User: The target is a peptidylprolyl isomerase: MSLQVEVTQQGNGGREAKAGDSVSVHYRGTLASNGEKFDASYDRGRPLSFKLGAGQVIQGWDQGIKGMVVGEKRKLTIPPSLGYGDQKVGPIPAGSTLIFETELMAIN

The starting nanobody is: EVQLVESGGGLVQPGRSLTLSCAASGFAFSDGLMGWYRQAPGKQRELVAAIFDGSIDYADSVKGRFTISRDNAKNSIYLQMNSLRPEDTALYYCAAKELLRVALYWGQGTQVTVSS

In silico complex, binder last:
Amino acid sequence: MSLQVEVTQQGNGGREAKAGDSVSVHYRGTLASNGEKFDASYDRGRPLSFKLGAGQVIQGWDQGIKGMVVGEKRKLTIPPSLGYGDQKVGPIPAGSTLIFETELMAIN
Amino acid sequence: EVQLVESGGGLVQPGRSLTLSCAASGFAFSDGLMGWYRQAPGKQRELVAAIFDGSIDYADSVKGRFTISRDNAKNSIYLQMNSLRPEDTALYYCAAKELLRVALYWGQGTQVTVSS
Repeated sequence: MSLQVEVTQQGNGGREAKAGDSVSVHYRGTLASNGEKFDASYDRGRPLSFKLGAGQVIQGWDQGIKGMVVGEKRKLTIPPSLGYGDQKVGPIPAGSTLIFETELMAIN
Repeated sequence: EVQLVESGGGLVQPGRSLTLSCAASGFAFSDGLMGWYRQAPGKQRELVAAIFDGSIDYADSVKGRFTISRDNAKNSIYLQMNSLRPEDTALYYCAAKELLRVALYWGQGTQVTVSS
């Protein structure tokens, strides 16, 4: 039910990302059920950019990225209620718990 | 800005084939998933087929008859529709999204009418 957030690498000591910031995040997403990768920004060679806290991305990201410092890495374990719920989306089955390794690349 | 332009729709007899095309600009295949949705009169828009990386998904009603494919050089996806039936009659939309994003990008739609 709840988002789990684990800092896996310390950031560079700059300011923290907050709601309203434009952020750029590298990530690798896997399904908790079987460990299969469903998406990775690294495969595209560029991070995902979005307005934090604005509902542009799944809720687990809006909640889990807040407070990151540039260079920080986090592992987010996102329950379905903060992800895609009962909706199948591409390679992601309905009711999936998602694991994201994230890295904050920039606050713009 | 993302633009999706469908083509290839038309009027065809049952049992015949049709190929739909969708050319994308401002959205690369590496950005996320692309696919086809359809909306028949009085019905909700429904997924027909989607492609993301090596993953392809089809609605049960079209499995074995429809094939989605992509052409990286033309930044385009295709829907090969075989063994068409009257119930396949709908406005067919190309759609795209980065997986994590909430909103889909939509084309204008191309009409497919299957009529005896």

How does it sit on the target?

Advisor: The structures and effects on binding described here all come from a model, with nothing measured. Numbering is sequential along each chain, without an antibody scheme.

CDR3 occupies the centre. Its Leu100 sits in a hydrophobic pocket formed by target Tyr27, Leu48, Ile58, Trp61 and Phe100, flanked by binder Leu99, Arg101 and Val102. In CDR2, Phe52 rests on target Pro91 and Asp57 forms a salt bridge with target Lys88. CDR1's Asp31 pairs with target Arg46.

User: What does L100D do?

Advisor: The predicted effect is negative. Leucine fills the pocket while its backbone hydrogen-bonds to target Ile58 and Tyr84. With aspartate, the nanobody has no reliable placement, probably because burying a charge among nonpolar side chains is costly.

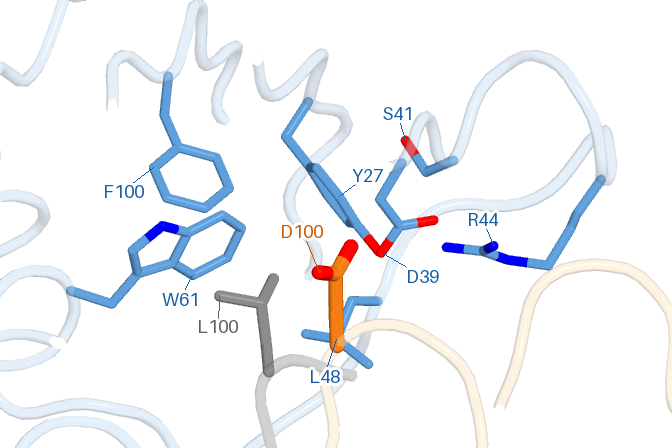
L100D overlaid on the earlier pose near target Tyr27, Trp61 and Phe100, with the old side chain gray, the new one orange and target residues blue. Dashes in these pictures mark polar contacts in a single prediction; the description keeps to bonds found in a majority of the models.

User: And R101Q?

Advisor: It is predicted to diminish binding greatly. Binder Arg101 donates a hydrogen bond to the backbone of target Ser49, whereas the glutamine design cannot be placed with confidence. A shorter polar side chain may suit this surface poorly.

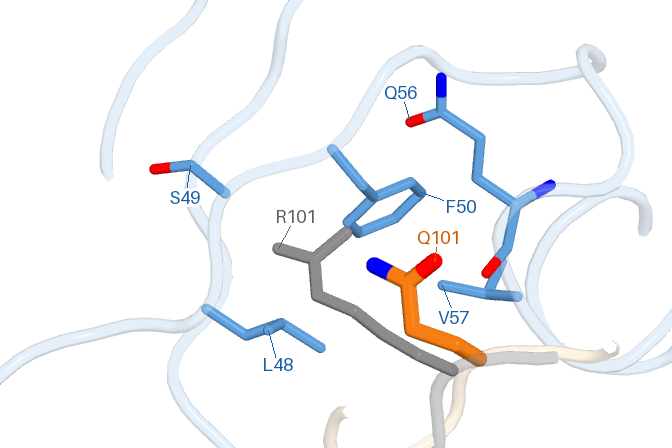
R101Q beside target Leu48, Ser49 and Gln56.

User: How does G32Y fare?

Advisor: The modelled interface improves, making this the running best. Neither residue at this CDR1 position keeps a target contact, so the benefit is presumably indirect. Binder Ser55, Asp57 and Leu99 gain packing against target Pro91, Lys88 and Val89, respectively. Meanwhile, Leu99 leaves Pro91, and the backbones of binder Ser30 and Leu100 lose their hydrogen bonds to target Arg44 and Tyr84.

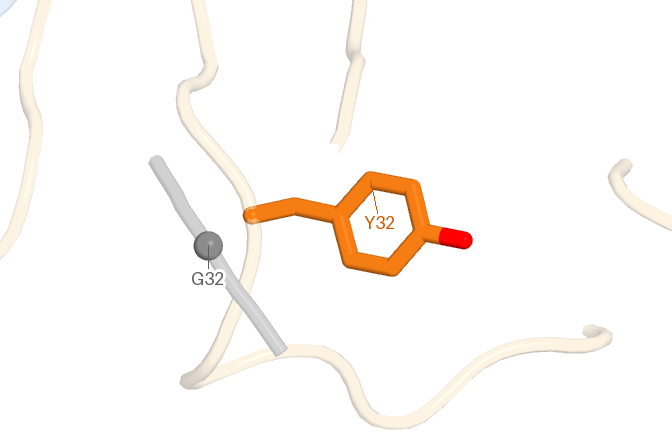
G32Y, with no target residue near enough to draw.

User: What about L99Y?

Advisor: This is a far poorer predicted binder. In the running best, Leu99 nestles among target Phe38, Asp39, Val89 and Ile92, its backbone bonded to target Tyr84. Tyrosine leaves the pose uncertain, suggesting that its ring does not fit there.

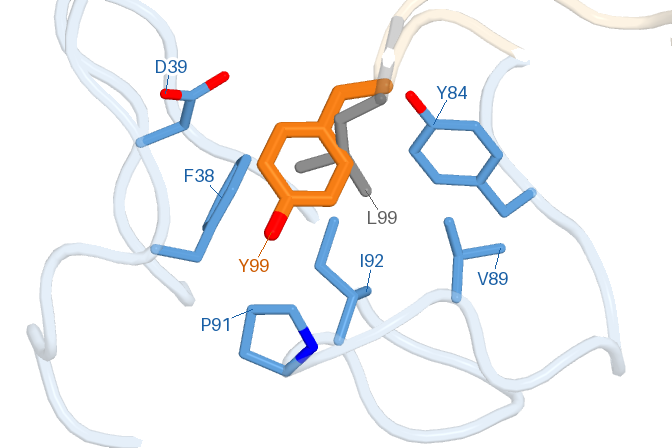
L99Y among target Phe38, Asp39, Tyr84 and Ile92.

User: What happens with A28Y + D53G?

Advisor: The pair is predicted to boost binding, and both substitutions join the running best. In CDR1, Ala28 only grazes target Arg46, while Tyr28 packs against it, as aromatic rings often do with arginine. CDR2 position 53 has no lasting contact before or after. Neither substitution can be credited separately.

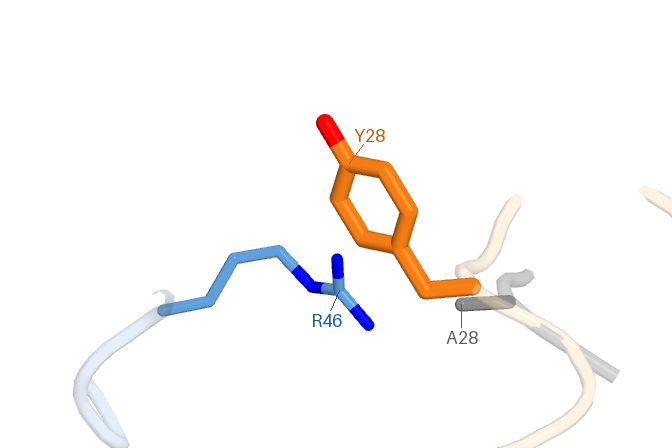
A28Y beside target Arg46.

User: Does L33I change anything?

Advisor: The modelled interface deteriorates. Both side chains at this CDR1 position touch target Val89, but binder Glu98 loses its packing on target Leu48. Isoleucine branches closer to the backbone, which might shift the neighbouring loop.

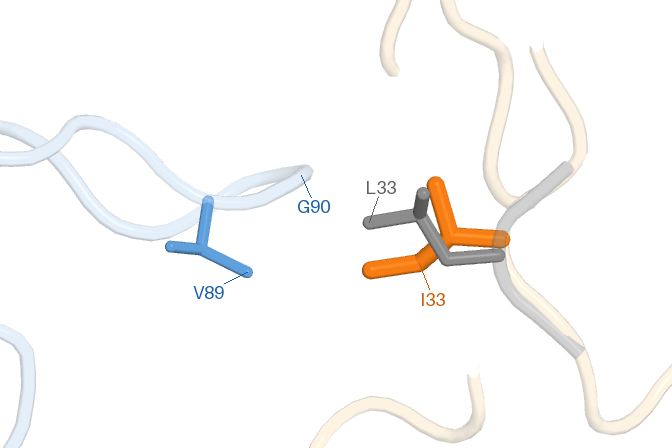
L33I near target Val89 and Gly90.

User: How about F52T + R101N?

Advisor: The predicted effect is strongly negative. Binder Phe52 lies against target Asp39 and Pro91, and binder Arg101 bonds to target Ser49. With both shortened, no dependable pose emerges. Either loss, or both, could be responsible.

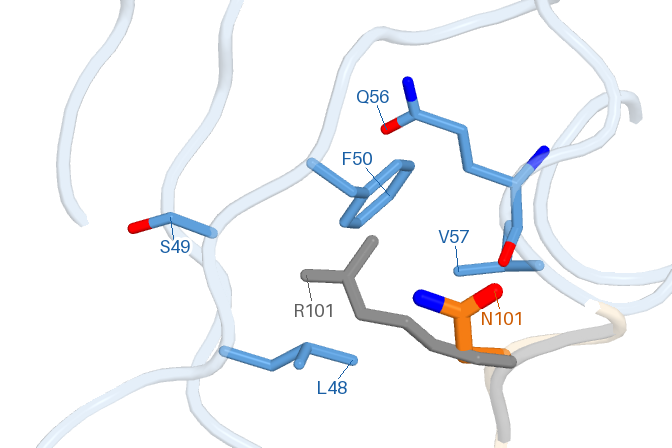
R101N near target Leu48, Ser49 and Gln56.

User: And L99W?

Advisor: It is predicted to diminish binding sharply. Leucine's fit against target Phe38 and Ile92 gives way to an unsettled pose. As with tyrosine, excess bulk is a likely cause.

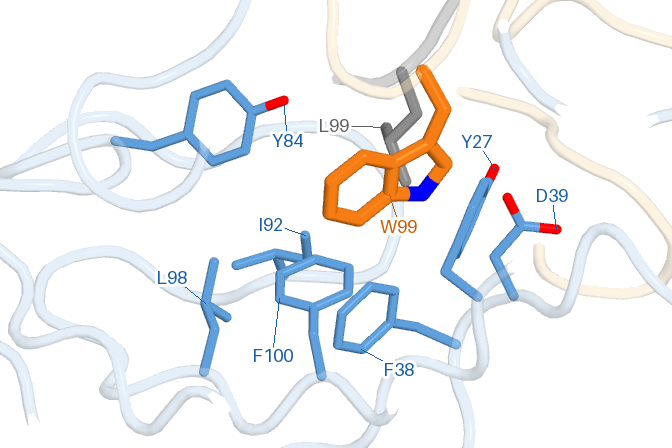
L99W among target Phe38, Tyr84, Ile92 and Phe100.

User: What does D57Y give?

Advisor: A poorer predicted binder. Tyrosine still touches target Lys88 but cannot replace aspartate's salt bridge, suggesting that the charge matters. Binder Leu33 also loses contact with target Val89, and binder Ser55 loses its hydrogen bond to the backbone of target Gly90.

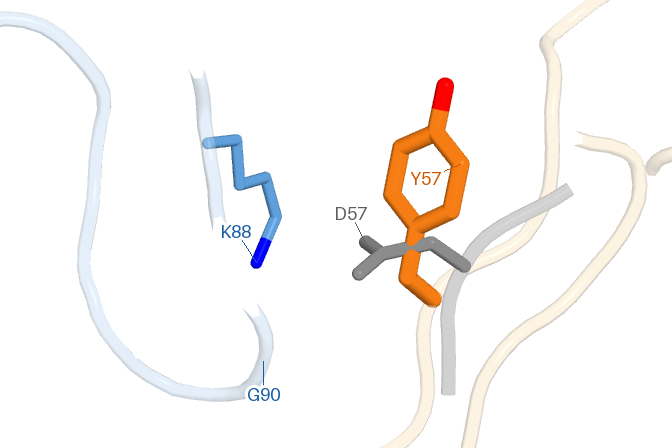
D57Y beside target Lys88 and Gly90.

User: What is the effect of Y28F?

Advisor: Predicted binding is about the same, so the running best keeps Tyr28. Either ring rests on target Arg46, and the hydroxyl appears dispensable.

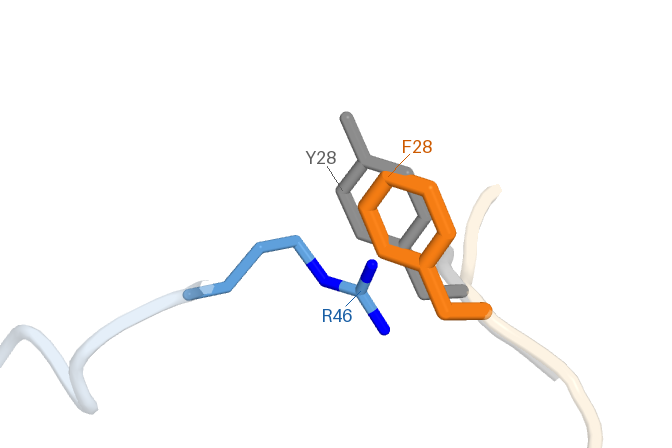
Y28F next to target Arg46.

User: How does R101M compare?

Advisor: The predicted effect is neutral, and binder Arg101 stays. Methionine trades the hydrogen bond to target Ser49 for packing on target Leu48 and Gln56. Given the glutamine result, this position seems to need a long side chain that offers either the bond or nonpolar contact, with charge optional.

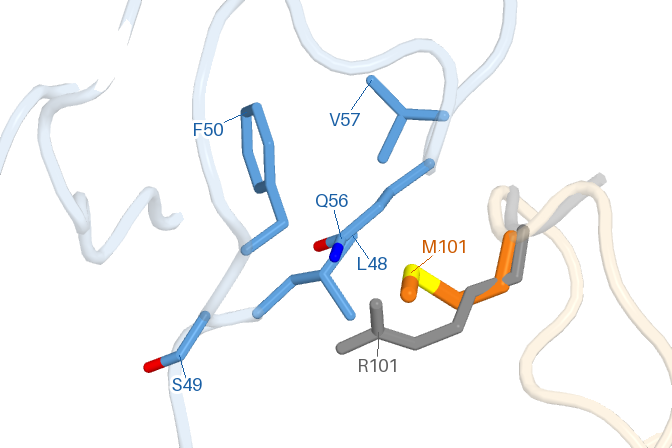
R101M alongside target Leu48, Ser49 and Gln56.

User: And F52Y?

Advisor: The modelled interface is about as good as before, so the running best retains Phe52. Tyrosine stays on target Pro91 and hydrogen-bonds to target Asp39 instead of packing against it, while binder Glu98 loses contact with target Leu48. These changes may cancel.

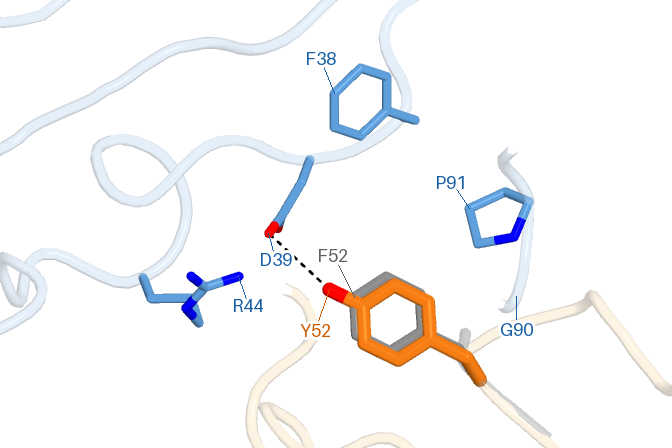
F52Y near target Asp39 and Pro91.

User: What comes of Y28E + L100W?

Advisor: The modelled interface deteriorates badly. Binder Glu28 adds a salt bridge to target Arg46. Binder Trp100 keeps the pocket contacts except target Leu48, reaches target Phe38, Tyr84, Ile92 and Leu98, and hydrogen-bonds to target Asp39. Binder Lys97 gains a bond to Tyr84, and binder Leu99 exchanges Phe38 for target Pro91.

These added contacts do not explain the result. Tryptophan may crowd the pocket, but neither substitution is isolated.

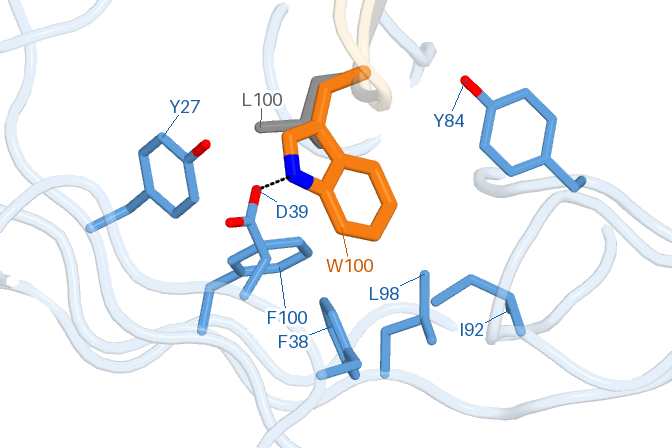
L100W among target Tyr27, Phe38, Asp39 and Phe100.

User: What about V102H?

Advisor: Its predicted effect is negative. Valine lies against target Gln56 and Val57. Histidine keeps the backbone bond to Gln56 and the Val57 contact, adds a bond to Val57's backbone and touches target Ile58. However, packing on Gln56 disappears, as does that of binder Glu98 on target Leu48. A compact nonpolar residue may fit this edge better.

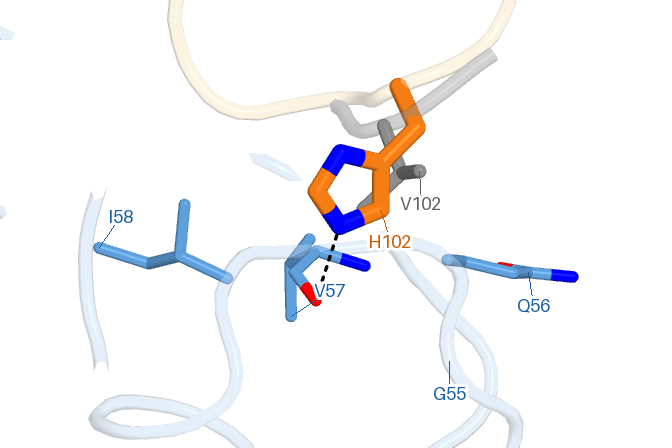
V102H beside target Gln56, Val57 and Ile58.

User: How does F52Y + K97N do?

Advisor: This design is a much poorer predicted binder. Binder Tyr52 again bonds to target Asp39 and rests on target Pro91. In CDR3, Lys97 brushes target Tyr84 and Val89, whereas Asn97 holds no steady contact, and binder Leu33 loses Val89. Since F52Y alone is neutral, K97N is implicated, perhaps because lysine supports the loop's shape.

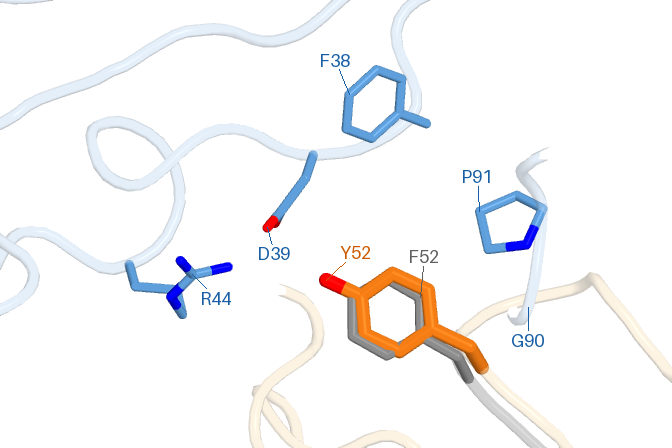
F52Y with target Phe38, Asp39 and Pro91.

User: And L99V?

Advisor: It is predicted to diminish binding substantially. Valine keeps the backbone hydrogen bond to target Tyr84 but loses leucine's packing on target Phe38, Asp39, Val89 and Ile92. It is probably too short to fill this space.

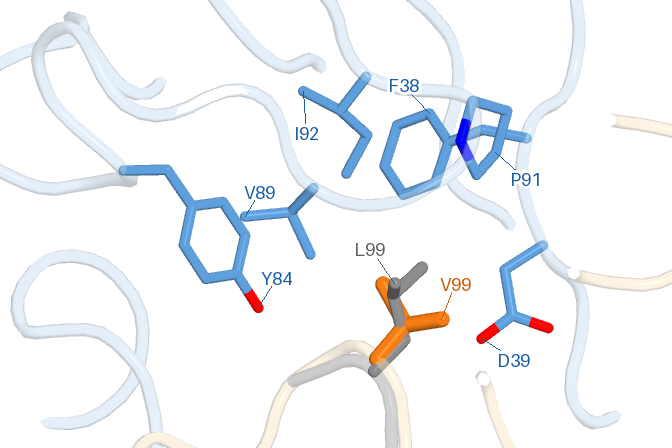
L99V among target Phe38, Asp39, Val89 and Ile92.

User: What does F29V do?

Advisor: The predicted effect is positive, and this becomes the running best. Neither side chain at this CDR1 position steadily touches the target. Binder Tyr28 and Leu33 lose packing on target Arg46 and Val89, and binder Asp31 loses a salt bridge to target Arg44, so the contacts leave the gain unexplained.

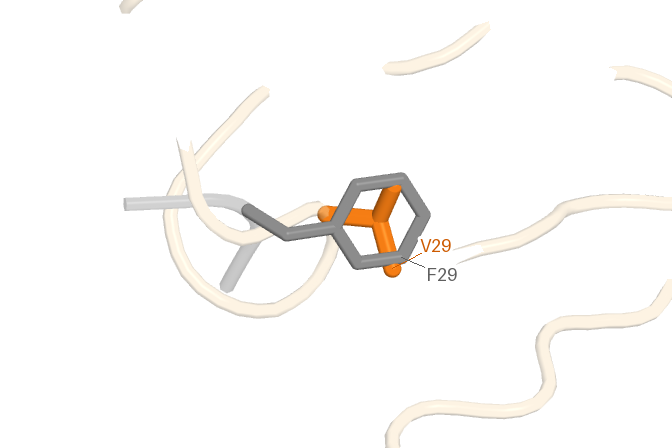
F29V, with no target residue close enough to show.

User: How does L99V fare with binder Val29 in place?

Advisor: Again the modelled interface deteriorates severely. The backbone bond to target Tyr84 survives, but packing on target Phe38, Asp39 and Ile92 is lost. Binder Leu33 regains contact with target Val89, apparently too little to compensate for the shorter side chain.

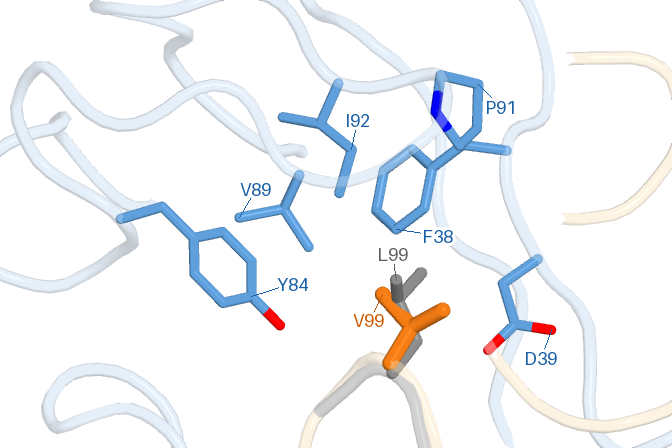
L99V near target Phe38, Asp39, Tyr84 and Ile92.

User: Which design is best overall?

Advisor: The one carrying A28Y + F29V + G32Y + D53G. It is a far better predicted binder than the start, with a confidently modelled interface.

Its sequence is: EVQLVESGGGLVQPGRSLTLSCAASGFYVSDYLMGWYRQAPGKQRELVAAIFGGSIDYADSVKGRFTISRDNAKNSIYLQMNSLRPEDTALYYCAAKELLRVALYWGQGTQVTVSS

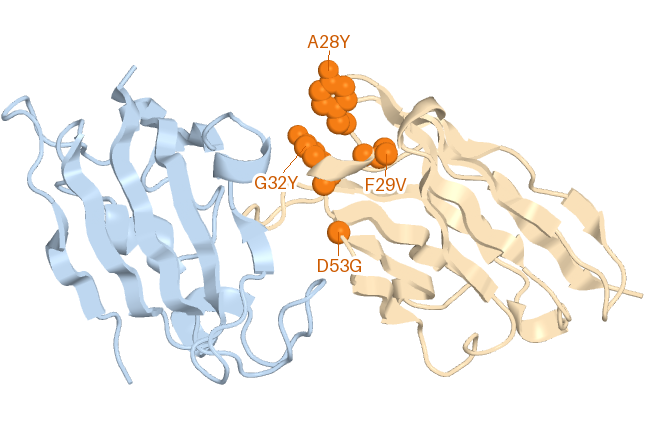
The whole final complex, with the target pale blue, the binder pale orange and side chains that differ from the start as orange spheres.

User: What does this target want from a binder?

Advisor: The predictions favor a CDR3 with two leucines at its centre: Leu100 in the hydrophobic pocket and Leu99 against target Phe38 and Ile92. Beside them, binder position 101 suits a long side chain, arginine or methionine, and 102 a compact nonpolar one. In CDR2, they favor an aromatic ring at 52 against target Pro91 and an acidic residue at 57 facing target Lys88. The gains come from CDR1 and CDR2 positions without steady contacts in the final complex, perhaps through loop shape.

On the binder, the predictions argue against aromatic bulk or a shorter side chain at 99, aspartate at 100, glutamine at 101, histidine at 102, isoleucine at 33, tyrosine at 57 and probably asparagine at 97.